Our starting design is a helical minibinder of 66 residues, which rests its first and third helices against a largely loop-built surface of its target, an RbsD/FucU family protein from Shinella oryzae.

Here is the target: MLIGIDPILTADLLHALKSMGHNDTIVIADRNFPASSLARRYLPLSGVDAPRVARAILSVMPLDEGPSPASAMTTAAADGRNAVTKELEQVVGQPLSLLTPPDFYAEATKAYMIVQSGEPRFYGNLILRKGVLPPQ

And here is the starting binder: SEESEEELRKRLELIRDAVEAFLKSPDKNPPARRLARETLEALKRGDYEEVERSFEELEEANEAAQ

Co-folded model of the target and the binder:
Amino acid sequence: MLIGIDPILTADLLHALKSMGHNDTIVIADRNFPASSLARRYLPLSGVDAPRVARAILSVMPLDEGPSPASAMTTAAADGRNAVTKELEQVVGQPLSLLTPPDFYAEATKAYMIVQSGEPRFYGNLILRKGVLPPQ
Amino acid sequence: SEESEEELRKRLELIRDAVEAFLKSPDKNPPARRLARETLEALKRGDYEEVERSFEELEEANEAAQ
Repeated sequence: MLIGIDPILTADLLHALKSMGHNDTIVIADRNFPASSLARRYLPLSGVDAPRVARAILSVMPLDEGPSPASAMTTAAADGRNAVTKELEQVVGQPLSLLTPPDFYAEATKAYMIVQSGEPRFYGNLILRKGVLPPQ
Repeated sequence: SEESEEELRKRLELIRDAVEAFLKSPDKNPPARRLARETLEALKRGDYEEVERSFEELEEANEAAQ
């Protein structure tokens, strides 16, 4: 355990987040997502749900300040958002771009890492793009 | 309001994608897996009322097994 570091940020996850460059992405996937077959780097975190993983990552990783730094998977609901989508949006603190499953999968193959959470809800998937810290 | 044919097709594709991902996963929830297979069969025969009913039940069963 580290002081000031969310305990679900494992050594492997912290190493990945530190190693990611500006505009690299990380995917937080639900438990049904085909993560191990699509991932460049695969990390299972089956004991936590997707909003919990997102909160941990965002406690240390800056989001890009350009357009659409965070994307979620479109759901079958009328407005494309399920409860899990809204929870993820609240954690991110800004609107999420919605991607269809095929588009989401295509972006996931480009991600630095896919973290597969224990999220049981369908469409519970998020892509975060790493930004930079301001100069100072 | 009334859903267009294009909107319905896209919604059904989203349902199919979720169900297929679930069935390919190692999840061992037999009630949920049966509902998933029923949803796919309803999609194949165009029984959209049954698709909606079975998919809603699947989502509930999947969440309850948490």

All the structures and binding changes we discuss come from a model's predictions, and none is measured. Binder residues Ala18, Phe22, Phe55 and Leu58 gather around the target's Phe122 and Tyr123. Binder Leu14 lies against target Thr74 through Ala76 and Pro101, while the binder's tail reaches target Pro120 and Arg121. Each candidate is made from the best design so far, the incumbent, and compared with it. Replacements are always in the binder.

We begin with valine in place of Phe55, which rests on target Phe122 and Tyr123, and lysine in place of Glu63, which touches target Arg121. The candidate is classed as strongly reducing predicted affinity. Neither new side chain holds a steady contact. Valine is probably too short to reach the rings, and lysine may be repelled by the arginine.

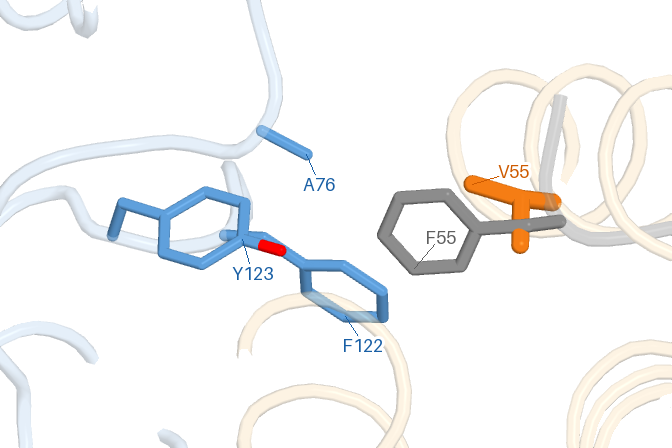
Valine in place of Phe55 near target Phe122 and Tyr123, with the old side chain gray, the new one orange and target residues blue. The close-ups each come from a single predicted structure, whose polar contacts are dashed; only those that persist from model to model count as bonds in the text.

Next comes glutamate in place of Ala18, which sits against target Phe122 and Tyr123, with valine in place of Ala21, which grazes target Asn32 and Tyr105. Predicted binding heads sharply downward. Val21 meets Asn32, while Glu18 keeps the ring contacts but comes close to target Asp30. Like charges in a confined space are a plausible cause.

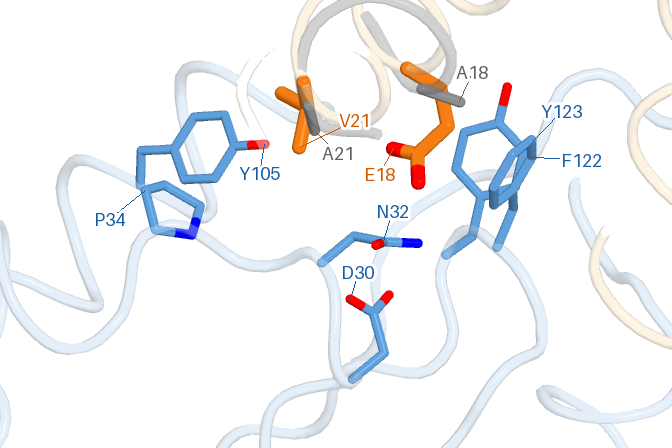
Glutamate in place of Ala18 and valine in place of Ala21, with target Asp30, Asn32, Phe122 and Tyr123.

Now take aspartate in place of Glu59 and glutamate in place of Asn62. Both originals touch target Phe122, and Asn62 also hydrogen-bonds to target Arg31 and the backbone of Pro120. With these in the sequence, expected affinity is far lower. The model cannot place the binder reliably. One possible reason is that glutamate, unlike asparagine, cannot donate a hydrogen bond to a backbone carbonyl.

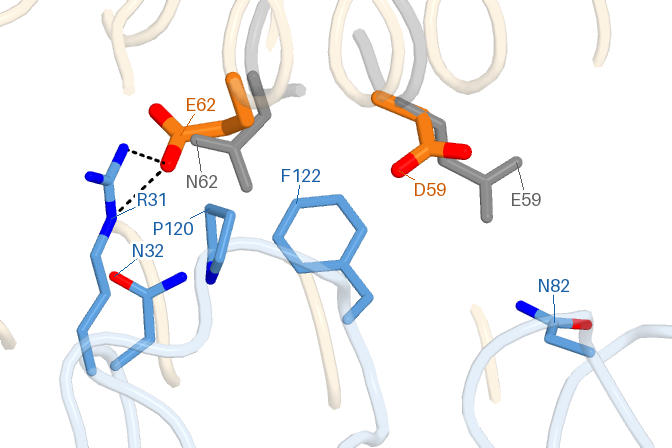
Aspartate in place of Glu59 and glutamate in place of Asn62, with target Arg31, Pro120 and Phe122.

The next candidate has tyrosine in place of Arg11, which lies on target Ala76, and methionine in place of Leu58, which lies on target Phe122. The modelled complex appears much less stable than the incumbent. Both contacts survive, although binder Asn62 loses its hydrogen bond to target Arg31. That hardly explains so large a drop.

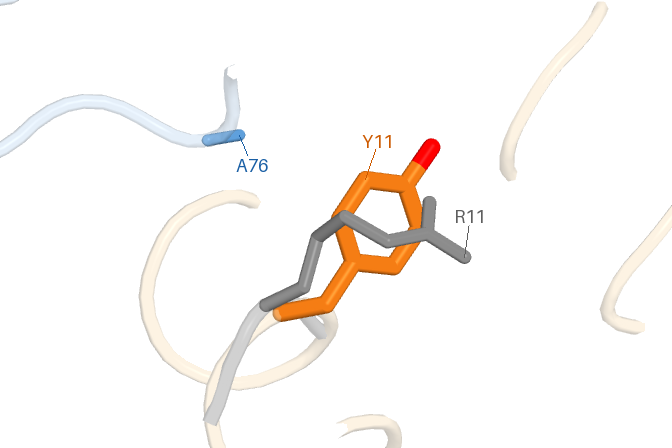
Tyrosine in place of Arg11, beside target Ala76.

Consider tyrosine in place of Phe22, which touches target Asn32 and Phe122, together with valine in place of Phe55, again beside target Phe122 and Tyr123. The model estimates that binding is greatly diminished, and it offers no dependable pose. Valine has now appeared in two poor candidates, so we cannot simply blame the added hydroxyl.

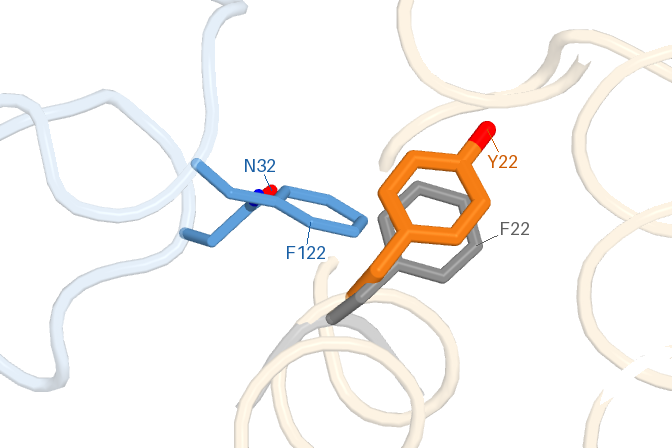
Tyrosine in place of Phe22, with target Asn32 and Phe122.

Then we have lysine in place of Phe55 and glutamate in place of Leu58, both of which cover target Phe122. The complex is predicted to weaken severely, and its arrangement becomes uncertain. Charged groups are costly to take out of water, so they probably make a poor cover for an aromatic ring.

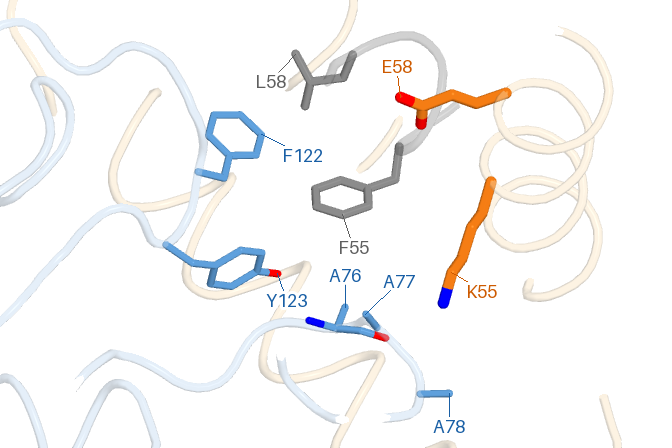
Lysine in place of Phe55 and glutamate in place of Leu58, overlaid on the incumbent's pose near target Phe122 and Tyr123.

We turn to phenylalanine in place of Ala21, at the fringe of target Asn32 and Tyr105, and glutamine in place of Glu63, against target Arg121. The prediction classes this pair as strongly affinity-reducing. Phe21 reaches target Pro34 and Tyr105, and binder Asp17 gains a hydrogen bond to that tyrosine. Gln63 stays on Arg121, but binder Asn62 lets go of target Arg31. Extra contacts evidently need not mean a better fit.

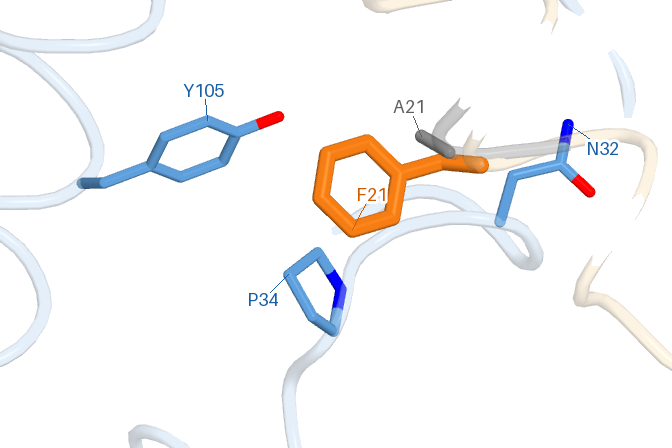
Phenylalanine in place of Ala21, with target Asn32, Pro34 and Tyr105.

Next is leucine in place of Ile15, which only brushes target Ala76 and Tyr123, with glycine in place of Ala21, another marginal contact. Computed binding moves steeply downward, leaving no trustworthy pose. Such light contacts do not explain this, though the replacements may disturb the binder's own first helix.

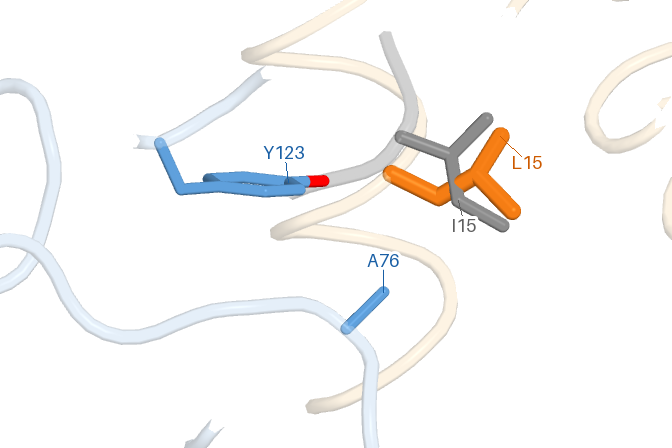
Leucine in place of Ile15, near target Ala76 and Tyr123.

Now comes phenylalanine in place of Asp17, which touches target Pro101, and arginine in place of Lys24, which has no lasting contact. With these in the sequence, predicted affinity is higher, and this candidate becomes the incumbent. Phe17 lies across target Pro101 and Pro102, while Arg24 still makes no steady contact. Aromatic rings stack well on proline, making Phe17 the likelier contributor, though it is not tested alone.

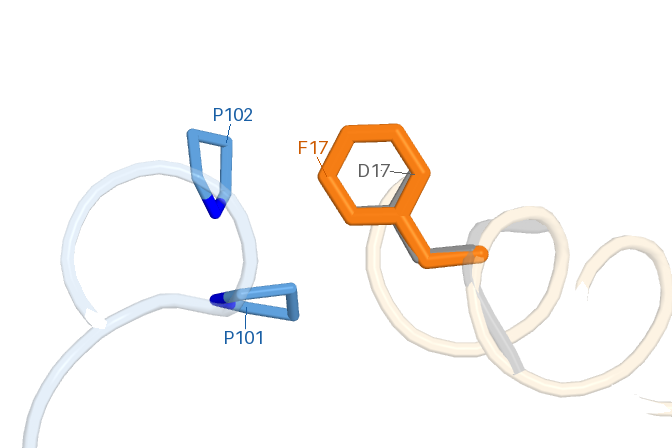
Phenylalanine in place of Asp17, with target Pro101 and Pro102.

On that background we try proline in place of Ala18, against target Phe122 and Tyr123, and glycine in place of Pro26, a loop residue with no steady partner. The modelled complex appears about as stable as the incumbent, which we keep. Pro18 retains only Tyr123. Binder Leu14 loses its backbone hydrogen bond to that residue, while binder Arg11 gains one to the backbone of target Ala76, so gains and losses may cancel.

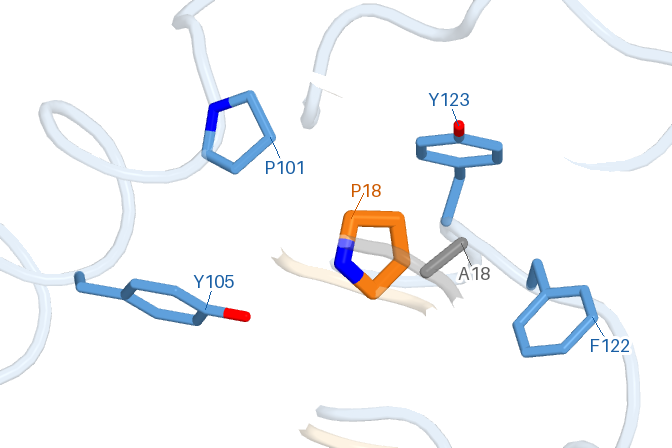
Proline in place of Ala18, with target Phe122 and Tyr123.

Another candidate has isoleucine in place of Leu14, which touches target Thr74, Ala76 and Pro101, and leucine in place of Ala65, which has no stable contact. The model estimates essentially no change in binding, so neither is kept. Ile14 covers much the same patch and preserves the backbone hydrogen bond to target Tyr123, while Leu65 just grazes target Arg31. A similarly sized hydrophobic residue seems acceptable at position 14.

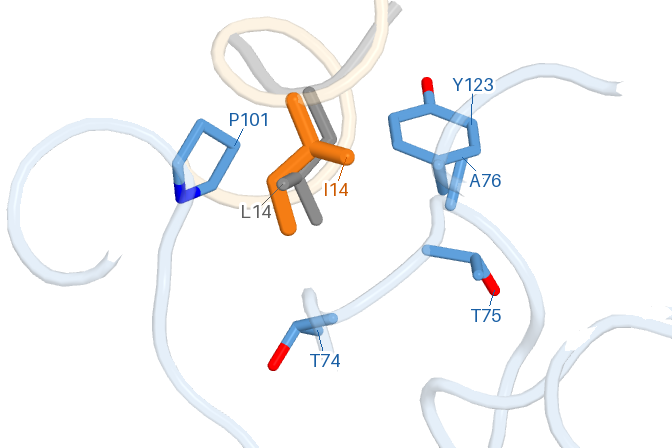
Isoleucine in place of Leu14, with target Thr74, Ala76, Pro101 and Tyr123.

Now take tyrosine in place of Leu14, on that same patch, and glutamate in place of Ala18, beside target Phe122 and Tyr123. The complex is expected to weaken greatly, and the model settles on no clear pose. Glutamate may again bring charge too near target Asp30, which leaves the tyrosine's share unclear.

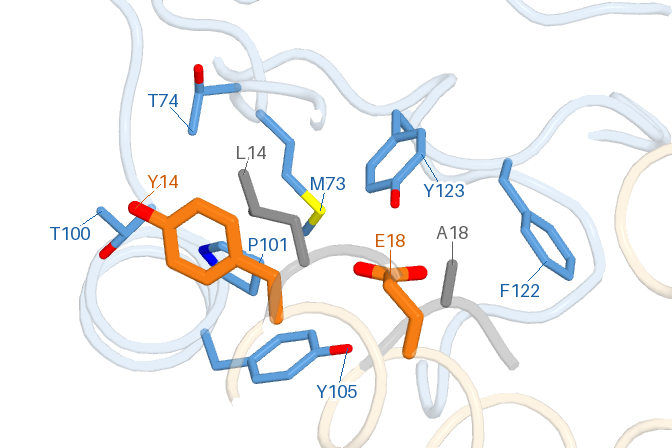
Tyrosine in place of Leu14 and glutamate in place of Ala18, with target Thr74, Pro101, Phe122 and Tyr123.

Next we have valine in place of Ile15, which skims target Ala76 and Tyr123, and methionine in place of Ala18, against target Phe122 and Tyr123. This candidate is classed as heavily reducing predicted affinity. Val15 barely meets Ala76, while Met18 extends to target Met73 and Pro101. New hydrogen bonds form elsewhere, but those from binder Leu14 to target Tyr123 and binder Ser25 to target Asn32 disappear. Position 18 may have room for compact alanine or proline, but not for a long side chain.

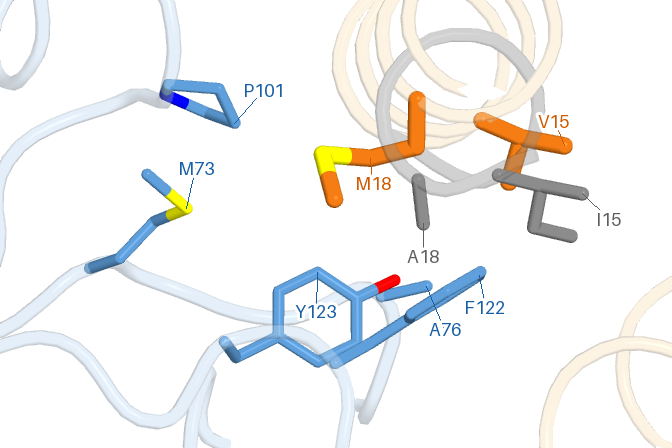
Methionine in place of Ala18 and valine in place of Ile15, with target Met73, Ala76, Pro101, Phe122 and Tyr123.

Consider valine in place of Arg11, on target Ala76, and isoleucine in place of Phe22, on target Asn32 and Phe122. The direction of predicted binding is steeply downward. Val11 hardly reaches Ala76, and Ile22 keeps Phe122 but loses Asn32. Both side chains branch close to the backbone, which may limit their reach and suit the helix poorly.

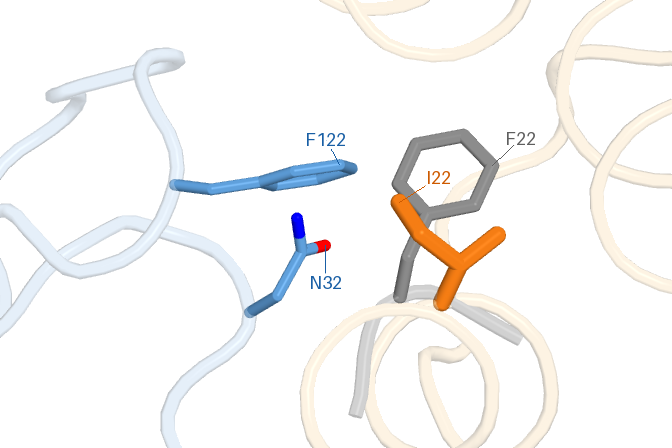
Isoleucine in place of Phe22, with target Asn32 and Phe122.

Then comes glycine in place of the lightly engaged Ile15, with lysine in place of Glu59, which in this incumbent touches target Phe122 and hydrogen-bonds to target Asn82. With these present, computed affinity is much lower, and no reliable pose emerges. Glycine may loosen the helix, and lysine cannot accept a hydrogen bond as glutamate does.

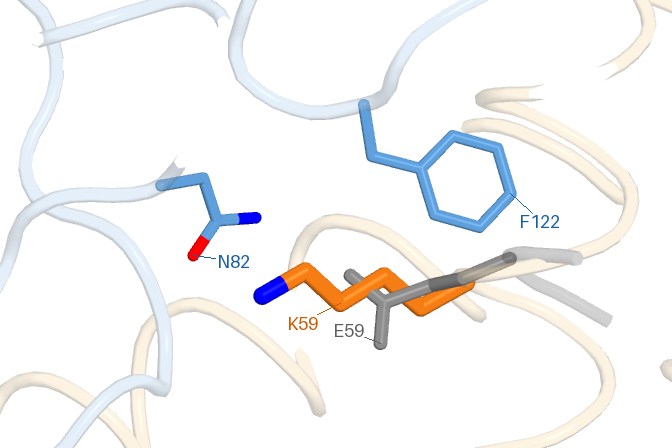
Lysine in place of Glu59, overlaid on the incumbent's pose near target Asn82 and Phe122.

We return to tyrosine in place of Leu14, against target Thr74, Ala76 and Pro101, now with proline in place of its lightly engaged neighbor Ile15. The modelled complex appears far less stable than the incumbent. Tyr14 spreads to target Thr75 and Thr100, Pro15 meets Ala76, and the binder shifts. The larger ring could force that movement, or proline could distort the helix.

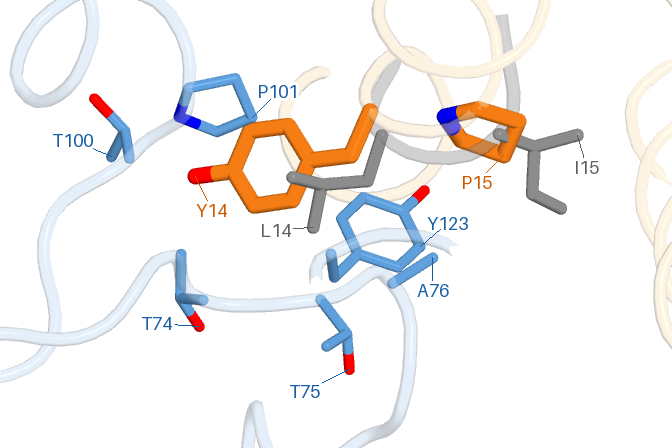
Tyrosine in place of Leu14 and proline in place of Ile15, with target Thr74, Thr75, Ala76, Thr100 and Pro101.

Now we put methionine in place of Phe55, on target Phe122 and Tyr123, and phenylalanine in place of Leu58, on target Phe122. The model estimates diminished binding, though less drastically than with the earlier replacements here. Both residues touch Phe122, but position 55 loses Tyr123. Hydrophobic character probably preserves part of the fit, while the original shapes serve it better.

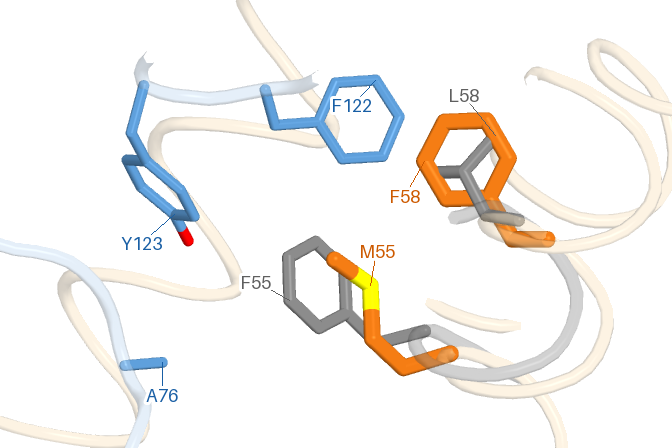
Methionine in place of Phe55 and phenylalanine in place of Leu58, with target Phe122 and Tyr123.

Next is leucine in place of Phe22, which touches target Asn32 and Phe122, and leucine in place of Ala65, which has no steady partner. The complex is predicted to strengthen, and we have a new incumbent. Leu22 keeps both contacts, as isoleucine did not. Leu65 and binder Asn62 settle on target Pro120, and binder Gln66 hydrogen-bonds to target Arg121. Leu65 brought no net gain alongside Ile14, so the benefit may depend on Leu22 or on the pairing.

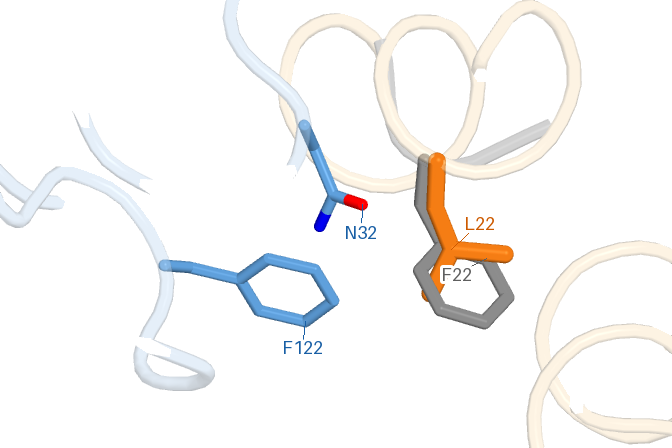
Leucine in place of Phe22, with target Asn32 and Phe122.

From there we try asparagine in place of Asp27, which forms a salt bridge with target Arg31, and threonine in place of Gln66, which touches target Pro120 and hydrogen-bonds to Arg121. The candidate is classed as enhancing predicted affinity and becomes the incumbent. Asn27 only brushes Arg31, and Thr66 rests on Pro120 and Arg121 without the hydrogen bond. The contacts do not explain the gain, but those polar links appear dispensable.

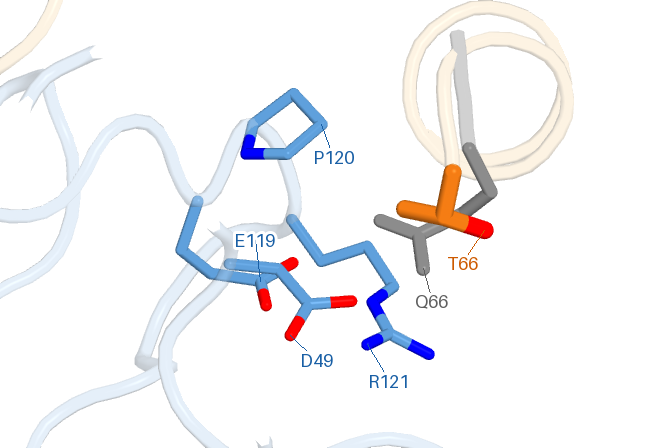
Threonine in place of Gln66, with target Pro120 and Arg121.

That candidate is the best overall, with a confidently modelled interface and far better predicted binding than the start. It carries forward Phe17, Leu22, Arg24, Asn27, Leu65 and Thr66.

Here is its sequence: SEESEEELRKRLELIRFAVEALLRSPNKNPPARRLARETLEALKRGDYEEVERSFEELEEANEALT

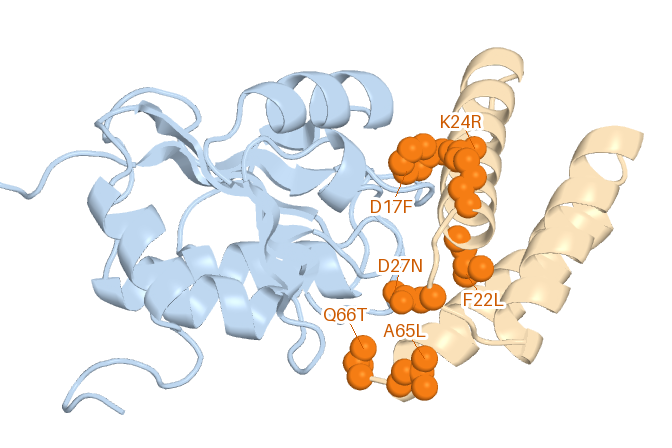
The final complex, with the target pale blue, the binder pale orange and side chains that differ from the start as orange spheres.

So what does this target want? Since replacements came in pairs, single preferences remain inferences. The predictions favor a close hydrophobic fit around target Phe122 and Tyr123, with binder phenylalanine at 55, leucine at 22 and 58, and a compact residue at 18. They favor leucine or isoleucine at 14, and an aromatic ring at 17, which finally lies against target Met73, Pro101 and Tyr105. At the edge, they favor binder Glu59 bonding to target Asn82, Asn62 bonding to the backbone of target Pro120, and Leu65 and Thr66 resting on that proline.

The predictions disfavor charge at binder positions 18, 55 and 58, long side chains at 18, and tyrosine at 14 or 22. They also suggest leaving Arg11, Ile15, Ala21 and Glu63 alone, because every candidate that changes one of them fares far worse, even where the original contact is light.